The target is a small protein containing a DUF1659 domain. The site on it combines a helix that offers hydrophobic side chains, a strand rich in positive charge, and the neighbouring loops.

Target sequence: MNFELAEQSIQYTFGNKRYTNGLKSRMIKNVKKGAAADDLKKVGQAIAGLQEDSLDDVILVQKQRVIEAAE

The binder is an antibody Fv, with this starting sequence: VH: QVQLVQSGAEVKKPGASVKVSCKAFGYGFTLIIIHWVRQAPGQGLEWVGWIIIEAGIPNYAQKFQGRVTMTRDTSISTAYMELSRLRSDDTAVYYCARGLPHYPALGIWGQGTMVTVSS VL: DIQMTQSPSSVSASVGDRVTIACRASESVDDDLNWYQQRPGKAPQLLIYAASNLKSGVPSRFSGSGSGTDFTLTINSLQPEDFATYYCQQDQFLPMTFGGGTKLEIK

Computed backbone of the complex, before any changes:
Amino acid sequence: MNFELAEQSIQYTFGNKRYTNGLKSRMIKNVKKGAAADDLKKVGQAIAGLQEDSLDDVILVQKQRVIEAAE
Amino acid sequence: QVQLVQSGAEVKKPGASVKVSCKAFGYGFTLIIIHWVRQAPGQGLEWVGWIIIEAGIPNYAQKFQGRVTMTRDTSISTAYMELSRLRSDDTAVYYCARGLPHYPALGIWGQGTMVTVSS
Amino acid sequence: DIQMTQSPSSVSASVGDRVTIACRASESVDDDLNWYQQRPGKAPQLLIYAASNLKSGVPSRFSGSGSGTDFTLTINSLQPEDFATYYCQQDQFLPMTFGGGTKLEIK
Repeated sequence: MNFELAEQSIQYTFGNKRYTNGLKSRMIKNVKKGAAADDLKKVGQAIAGLQEDSLDDVILVQKQRVIEAAE
Repeated sequence: QVQLVQSGAEVKKPGASVKVSCKAFGYGFTLIIIHWVRQAPGQGLEWVGWIIIEAGIPNYAQKFQGRVTMTRDTSISTAYMELSRLRSDDTAVYYCARGLPHYPALGIWGQGTMVTVSS
Repeated sequence: DIQMTQSPSSVSASVGDRVTIACRASESVDDDLNWYQQRPGKAPQLLIYAASNLKSGVPSRFSGSGSGTDFTLTINSLQPEDFATYYCQQDQFLPMTFGGGTKLEIK
């Protein structure tokens, strides 16, 4: 039995006093397999800059399917 | 004051490509995200993707992965959406839009570009 | 992807009527729900952002409410210019997704 990546998303957490408890999260689906962490952080930093927020966290979220091993 | 002006209507054959432009006037172009949304005749709205202008980094809806390319030219304040291997069900009005300050809600829309794909 | 379900798909009403339009998300989108108005042949226009905030210049007869999965757009005392199609849209998740629309027609 092996695992196969079924989907990949990135969760960004933004900080600003205007948010409840100072934080707000957004989820971006359809993240390319093999996306570099530096690039994912760069995207989060660009979004945070547009919102005038801090970028407080970046979490890669993966779903993997259990599959039969190839022989 | 802030405006998005799109290129004119296009008529294409199946299998061709189309590139729609969206020129921004007013507020700074590099500090925005441009979204692309389409609407087939008589149908609802469908998000195609976005491009973060400063970084030049797009994100596409899964349905369009592999057929759509979003780019920009910051020197002329213009974003582009190119859709390849066109088929008849790609016939739609294509809108560019941008979010509000501090919110991603689409507060400013281009006038739309009709793309017709017919054999 | 988050599916957005609007109801009704169409409604007929008279000037002066009160109309409500429902929008349901397939999972919680918190308050990240927007409402758009589209007149025939025109681009959509933003009415409500973040569930309940009126965009600048939108008449106060429009209001939005709800959070999580269930949202409502209310139009009090319909005016002739309000006959259009209305869309909800979530922006908490990418891809952004729209409801199927509600066409508001004059009776």

Residues are numbered sequentially along each chain, not by an antibody scheme. At the start, heavy-chain I33, W50, I52 and I57 cover V43, I47 and L50 of the target helix. Light-chain Q92 and L94 hydrogen-bond to the target's backbone along the strand, while light-chain D31 and D32 pair with target K24.

All structures and outcomes here are computed predictions, untested by experiment. Each candidate is compared with the parent sequence, meaning the best design so far.

## Candidate 1

What do heavy-chain H102E and light-chain Q92W and F93M do to binding?

Result: Predicted binding is reduced. In the parent sequence, H102 in CDR-H3 contacts target R18, Q51 and E52, while both CDR-L3 residues engage target M27. The candidate has no reliable modelled pose, so contacts cannot explain the loss.

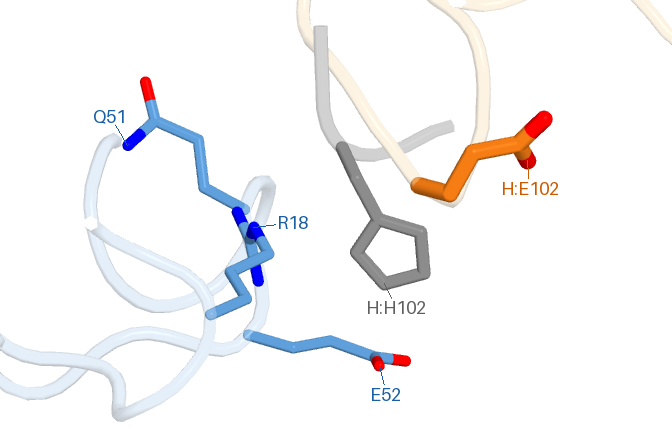
Heavy-chain H102E is shown with the old side chain gray, the new one orange, and target R18, Q51 and E52 blue. Each close-up shows one of several predicted models, with close polar atoms joined by dashes; some don't hold up in repeat predictions, and the text doesn't count them.

## Candidate 2

Do heavy-chain I57T and P104N, with light-chain D31G, leave binding unchanged?

Result: No, predicted binding goes down. The original residues meet target V43, R26 and K24, respectively. Giving up nonpolar surface and a salt bridge may be the cost, but the new pose is too uncertain to tell.

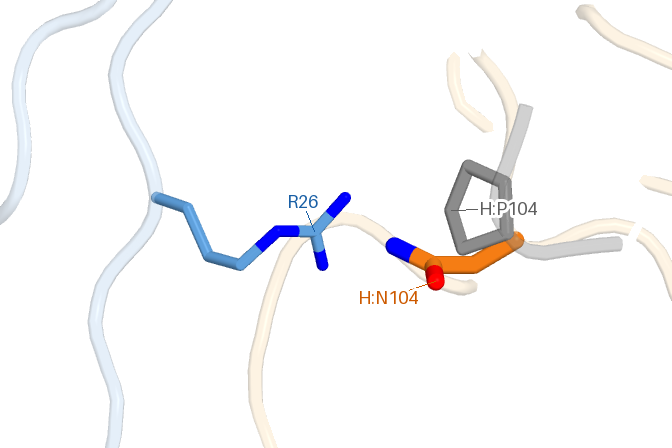
Heavy-chain P104N is shown beside target R26.

## Candidate 3

What is the verdict on heavy-chain I52L, I57F and N59T?

Result: Unfavourable; computed binding falls. In the parent's CDR-H2, I52 and I57 rest against target I47 and V43, and N59 skims target I28 through N30. The replacements cannot be placed with confidence, leaving the cause open.

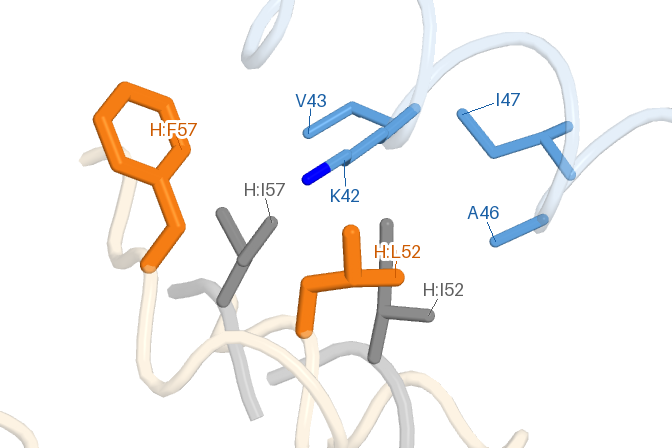
Heavy-chain I52L and I57F appear with target K42, V43, A46 and I47.

## Candidate 4

How does binding fare with heavy-chain L31R, H102R and P104L?

Result: Predicted binding is greatly improved, and this becomes the parent sequence. R102 trades histidine's hydrogen bonds for a backbone bond to target L50, and lies against target R18, Q51 and E52 despite sharing R18's charge. L104 keeps proline's contact with target R26, and position 31 still only grazes target L50.

Elsewhere, light-chain E27 and D91 gain salt bridges to target K29 and R26. Heavy-chain I52 shifts from target I47 to A46, and heavy-chain W50 leaves target R26 and I28. The gain may reflect this wider resettling, and no single mutation can be credited.

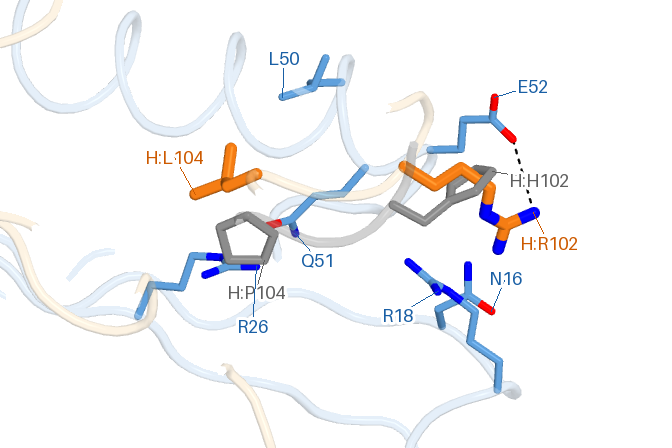
Heavy-chain H102R and P104L appear with target R18, R26, L50, Q51 and E52.

## Candidate 5

What is the consequence of heavy-chain W50Y with light-chain Q92A?

Result: Modelled binding is sharply reduced. W50 sits against target I47, whereas the smaller tyrosine only brushes target I28 and V43. A92 loses the backbone hydrogen bond to target M27. Either loss could matter.

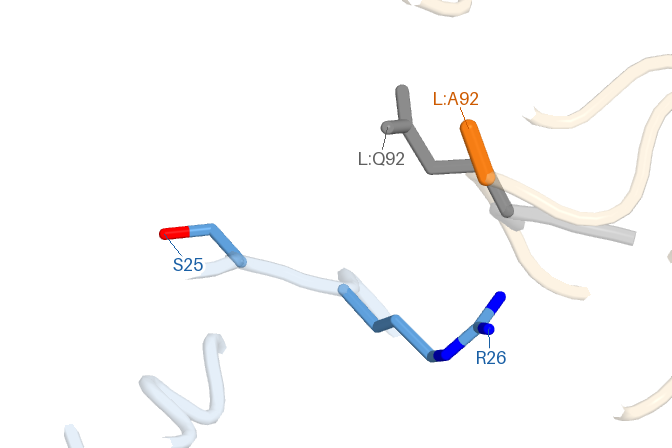
Light-chain Q92A is shown with target S25 and R26.

## Candidate 6

Does heavy-chain N59E leave binding unchanged?

Result: Yes, predicted binding is about the same. Asparagine scarcely reaches target I28, and glutamate makes only glancing contact with target I28 and V43. The added charge finds no partner, and the mutation is not kept.

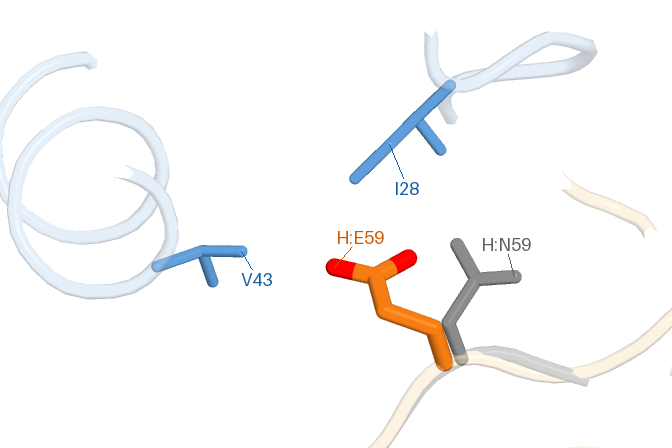
Heavy-chain N59E is shown with target I28 and V43.

## Candidate 7

What verdict do heavy-chain L104I and light-chain D32G earn?

Result: Unfavourable; predicted binding drops. Isoleucine preserves the contact with target R26, but glycine removes D32's salt bridges to target K24 and R26. That lost charge pairing seems the likelier cause, though it is not tested alone. A new hydrogen bond from light-chain Q92 to target S25 does not appear to compensate.

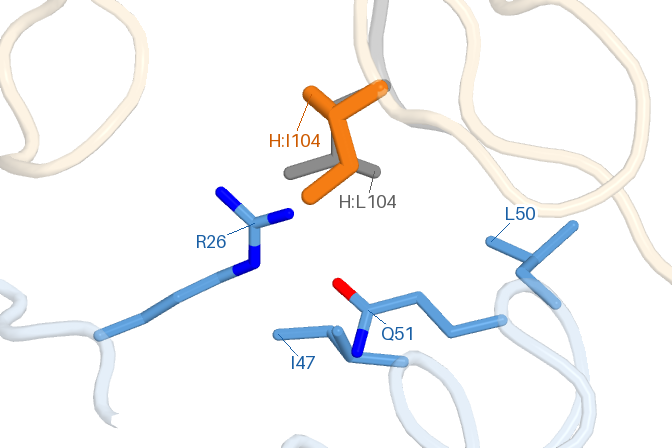
Heavy-chain L104I appears among target R26, I47, L50 and Q51.

## Candidate 8

How does binding respond to heavy-chain A55I?

Result: Computed binding improves, and the mutation joins the parent sequence. Alanine at this CDR-H2 position makes no lasting contact, while isoleucine reaches target K42 and V43. The larger side chain probably helps by burying more of the helix. Heavy-chain Q62 also settles against target N30.

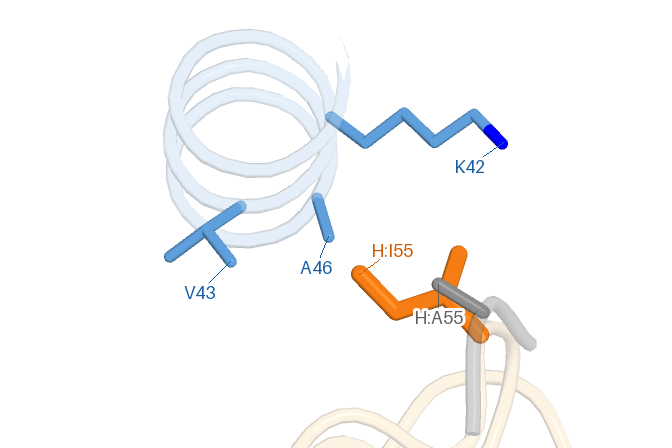
Heavy-chain A55I is shown with target K42, V43 and A46.

## Candidate 9

What do heavy-chain I52V, R102Y and Y103M do to binding?

Result: Predicted binding is greatly reduced. The shorter V52 keeps target V43 but loses A46. Y102 hydrogen-bonds to target E52 but no longer rests against Q51, and position 103 stays peripheral. Contacts around target K29 and N30 also rearrange, so the loss cannot be pinned on one mutation.

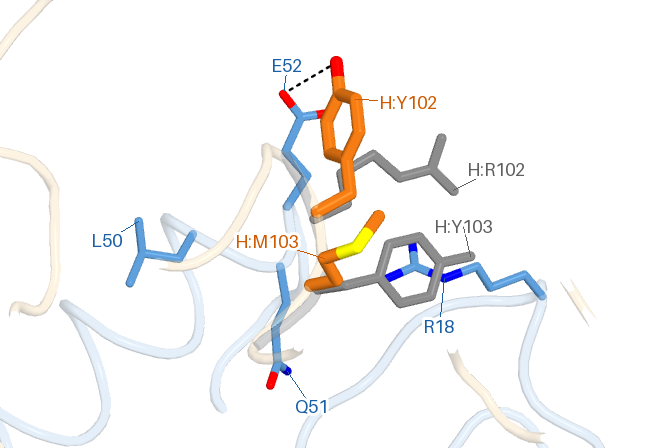
Heavy-chain R102Y and Y103M appear with target R18, L50, Q51 and E52.

## Candidate 10

Is binding unchanged by heavy-chain I32S?

Result: Yes, modelled binding hardly moves. This CDR-H1 isoleucine only grazes target L50, so little seems to be lost when serine makes no stable contact. The parent sequence keeps I32.

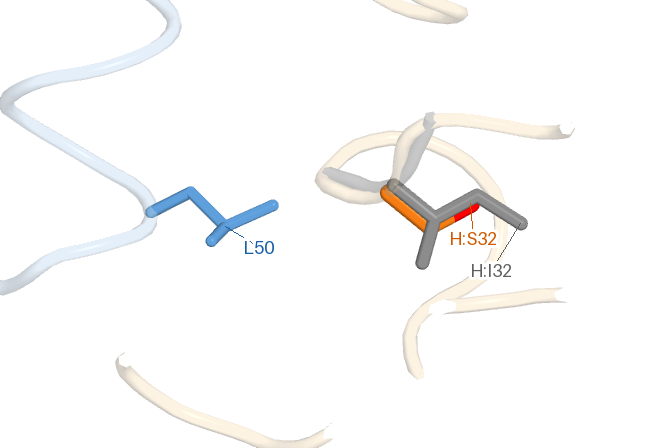
Heavy-chain I32S is shown with target L50.

## Candidate 11

What is the verdict on heavy-chain R31N?

Result: Neutral; predicted binding is essentially flat. Arginine skims target G49 and L50, while asparagine leans on L50 and hydrogen-bonds to the backbone of target A46. Target N30 gains a bond to light-chain D1 and loses packing with heavy-chain Q62. The closer contact at position 31 brings no clear benefit, and R31 stays.

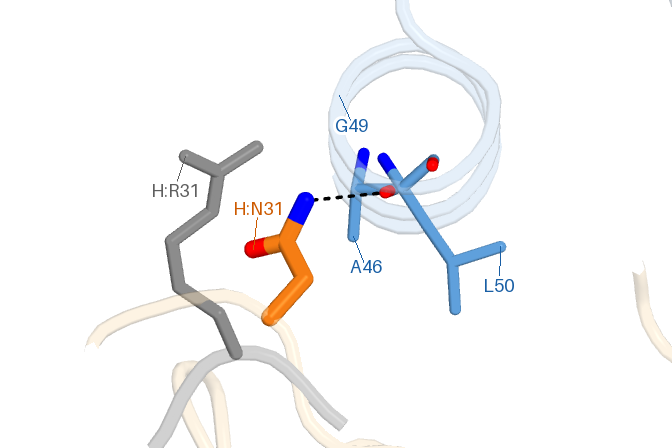
Heavy-chain R31N appears with target A46, G49 and L50.

## Candidate 12

How does binding fare with heavy-chain I52W and light-chain L94I?

Result: Computed binding is severely impaired. I94 retains leucine's backbone bonds and its contact with target I28. Position 52 moves from target V43 and A46 to A46, I47 and L50, and contacts around target K29 and N30 shift. Tryptophan's bulk may displace the binder, although a cost from I94 cannot be excluded.

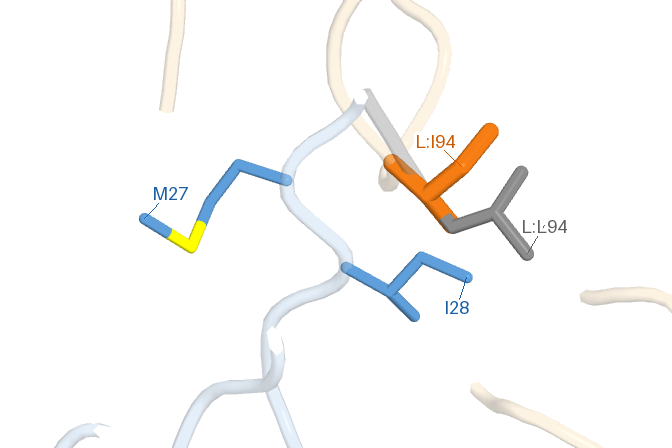
Light-chain L94I is shown with target M27 and I28.

## Candidate 13

What is the consequence of heavy-chain R102W?

Result: Predicted binding is sharply reduced. The contacts do not explain it: tryptophan keeps arginine's contacts with target L50, Q51 and E52, and adds a hydrogen bond to E52. A flexible, positive side chain may simply suit this spot beside a glutamate better than an aromatic ring.

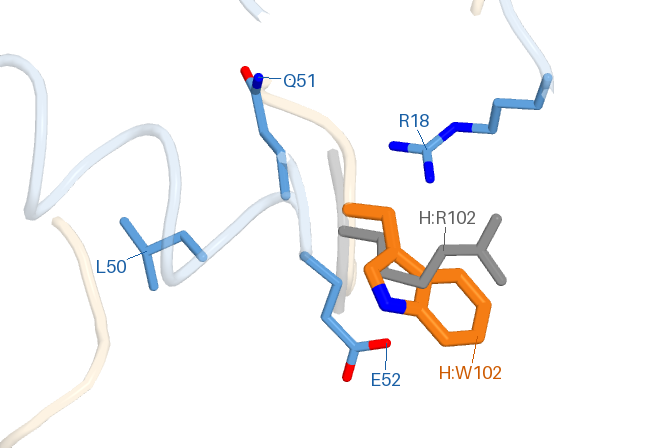
Heavy-chain R102W appears with target R18, L50, Q51 and E52.

## Candidate 14

Do heavy-chain N59Y and light-chain D91E leave binding unchanged?

Result: No, predicted binding goes up, and both enter the parent sequence. Where asparagine hardly reaches, tyrosine lies against target I28 and K29 and hydrogen-bonds to K29's backbone. E91 preserves aspartate's salt bridge and backbone bond to target R26. Elsewhere, target L50 gains contact with heavy-chain L104 but loses its bond to heavy-chain R102, and light-chain D1 bonds to target N30. Tyrosine's reach is a plausible explanation, but neither mutation is tested alone.

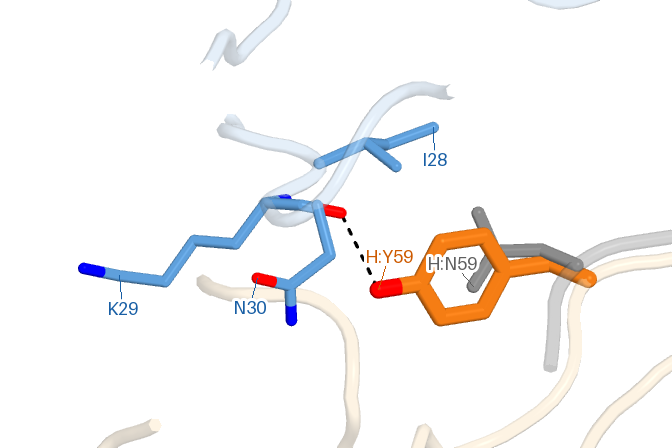
Heavy-chain N59Y is shown with target I28, K29 and N30.

## Candidate 15

What verdict does light-chain Q92K earn?

Result: Neutral; computed binding is about level. Both residues bond to target M27 backbone to backbone, which probably explains why lysine is tolerated. The parent sequence keeps Q92.

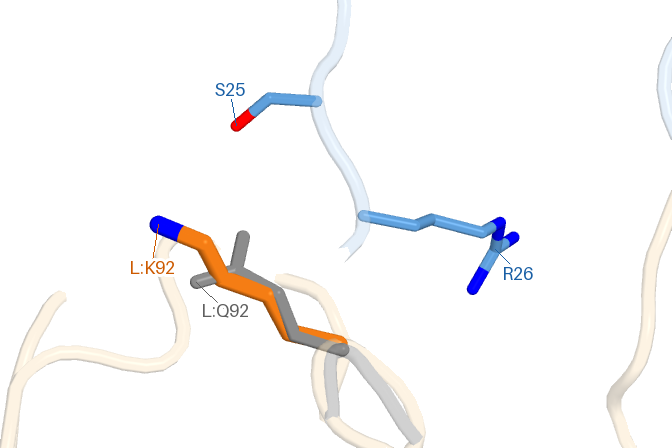
Light-chain Q92K appears with target S25 and R26.

## Candidate 16

How does binding respond to heavy-chain I55L?

Result: Predicted binding is essentially unchanged. Leucine covers target K42 and V43 as isoleucine does and adds A46, while light-chain D1 loses its bond to target N30. Either hydrophobic side chain seems adequate, and I55 stays.

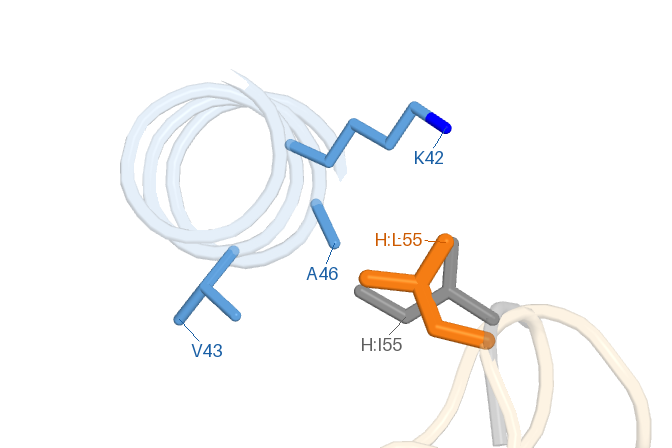
Heavy-chain I55L is shown with target K42, V43 and A46.

## Candidate 17

What does light-chain E91K do to binding?

Result: Modelled binding is reduced. The backbone bond to target R26 survives, but the salt bridge gives way to two neighbouring positive charges, a likely source of repulsion. Heavy-chain I52 and L104 lose contact with target V43 and R26, respectively. Heavy-chain R102 gains contacts, including a salt bridge to target E52, apparently without making up the difference.

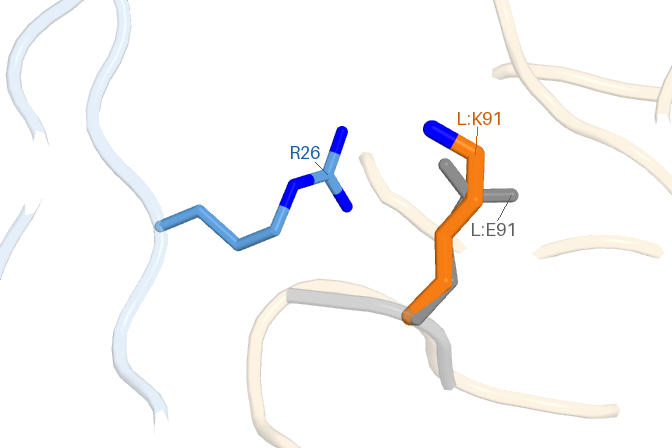
Light-chain E91K is shown beside target R26.

## What the target wants

Candidate 14 ranks highest, with predicted binding far better than the start and a confidently modelled interface. It carries heavy-chain L31R, A55I, N59Y, H102R and P104L, plus light-chain D91E.

Its sequence is: VH: QVQLVQSGAEVKKPGASVKVSCKAFGYGFTRIIIHWVRQAPGQGLEWVGWIIIEIGIPYYAQKFQGRVTMTRDTSISTAYMELSRLRSDDTAVYYCARGLPRYLALGIWGQGTMVTVSS VL: DIQMTQSPSSVSASVGDRVTIACRASESVDDDLNWYQQRPGKAPQLLIYAASNLKSGVPSRFSGSGSGTDFTLTINSLQPEDFATYYCQQEQFLPMTFGGGTKLEIK

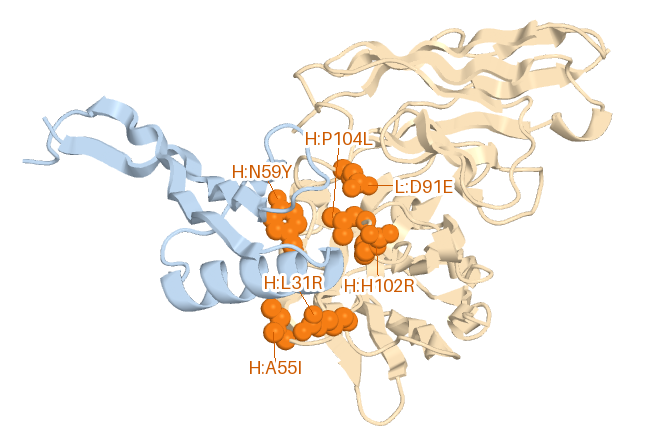
The final complex shows the target in pale blue, the binder in pale orange, and side chains that differ from the start as orange spheres.

Against the target helix, the predictions favour a hydrophobic surface built from heavy-chain I33, W50, I52, I57 and L104, with isoleucine or leucine at position 55. They prefer arginine at heavy-chain 102, near target Q51 and E52.

Along the strand, they favour acidic side chains at light-chain 27, 32 and 91, facing target K29, K24 and R26, and intact backbone hydrogen bonds from light-chain 92 and 94. Heavy-chain Y59, favoured together with light-chain E91, covers target I28 and K29. Heavy-chain R31N and I32S and light-chain Q92K are each tolerated.

The clearest things to avoid are tryptophan at heavy-chain 102 and lysine at light-chain 91. Shrinking heavy-chain W50, resizing heavy-chain I52 or removing the charge of light-chain D32 also accompanies weaker predicted binding, though always alongside other mutations.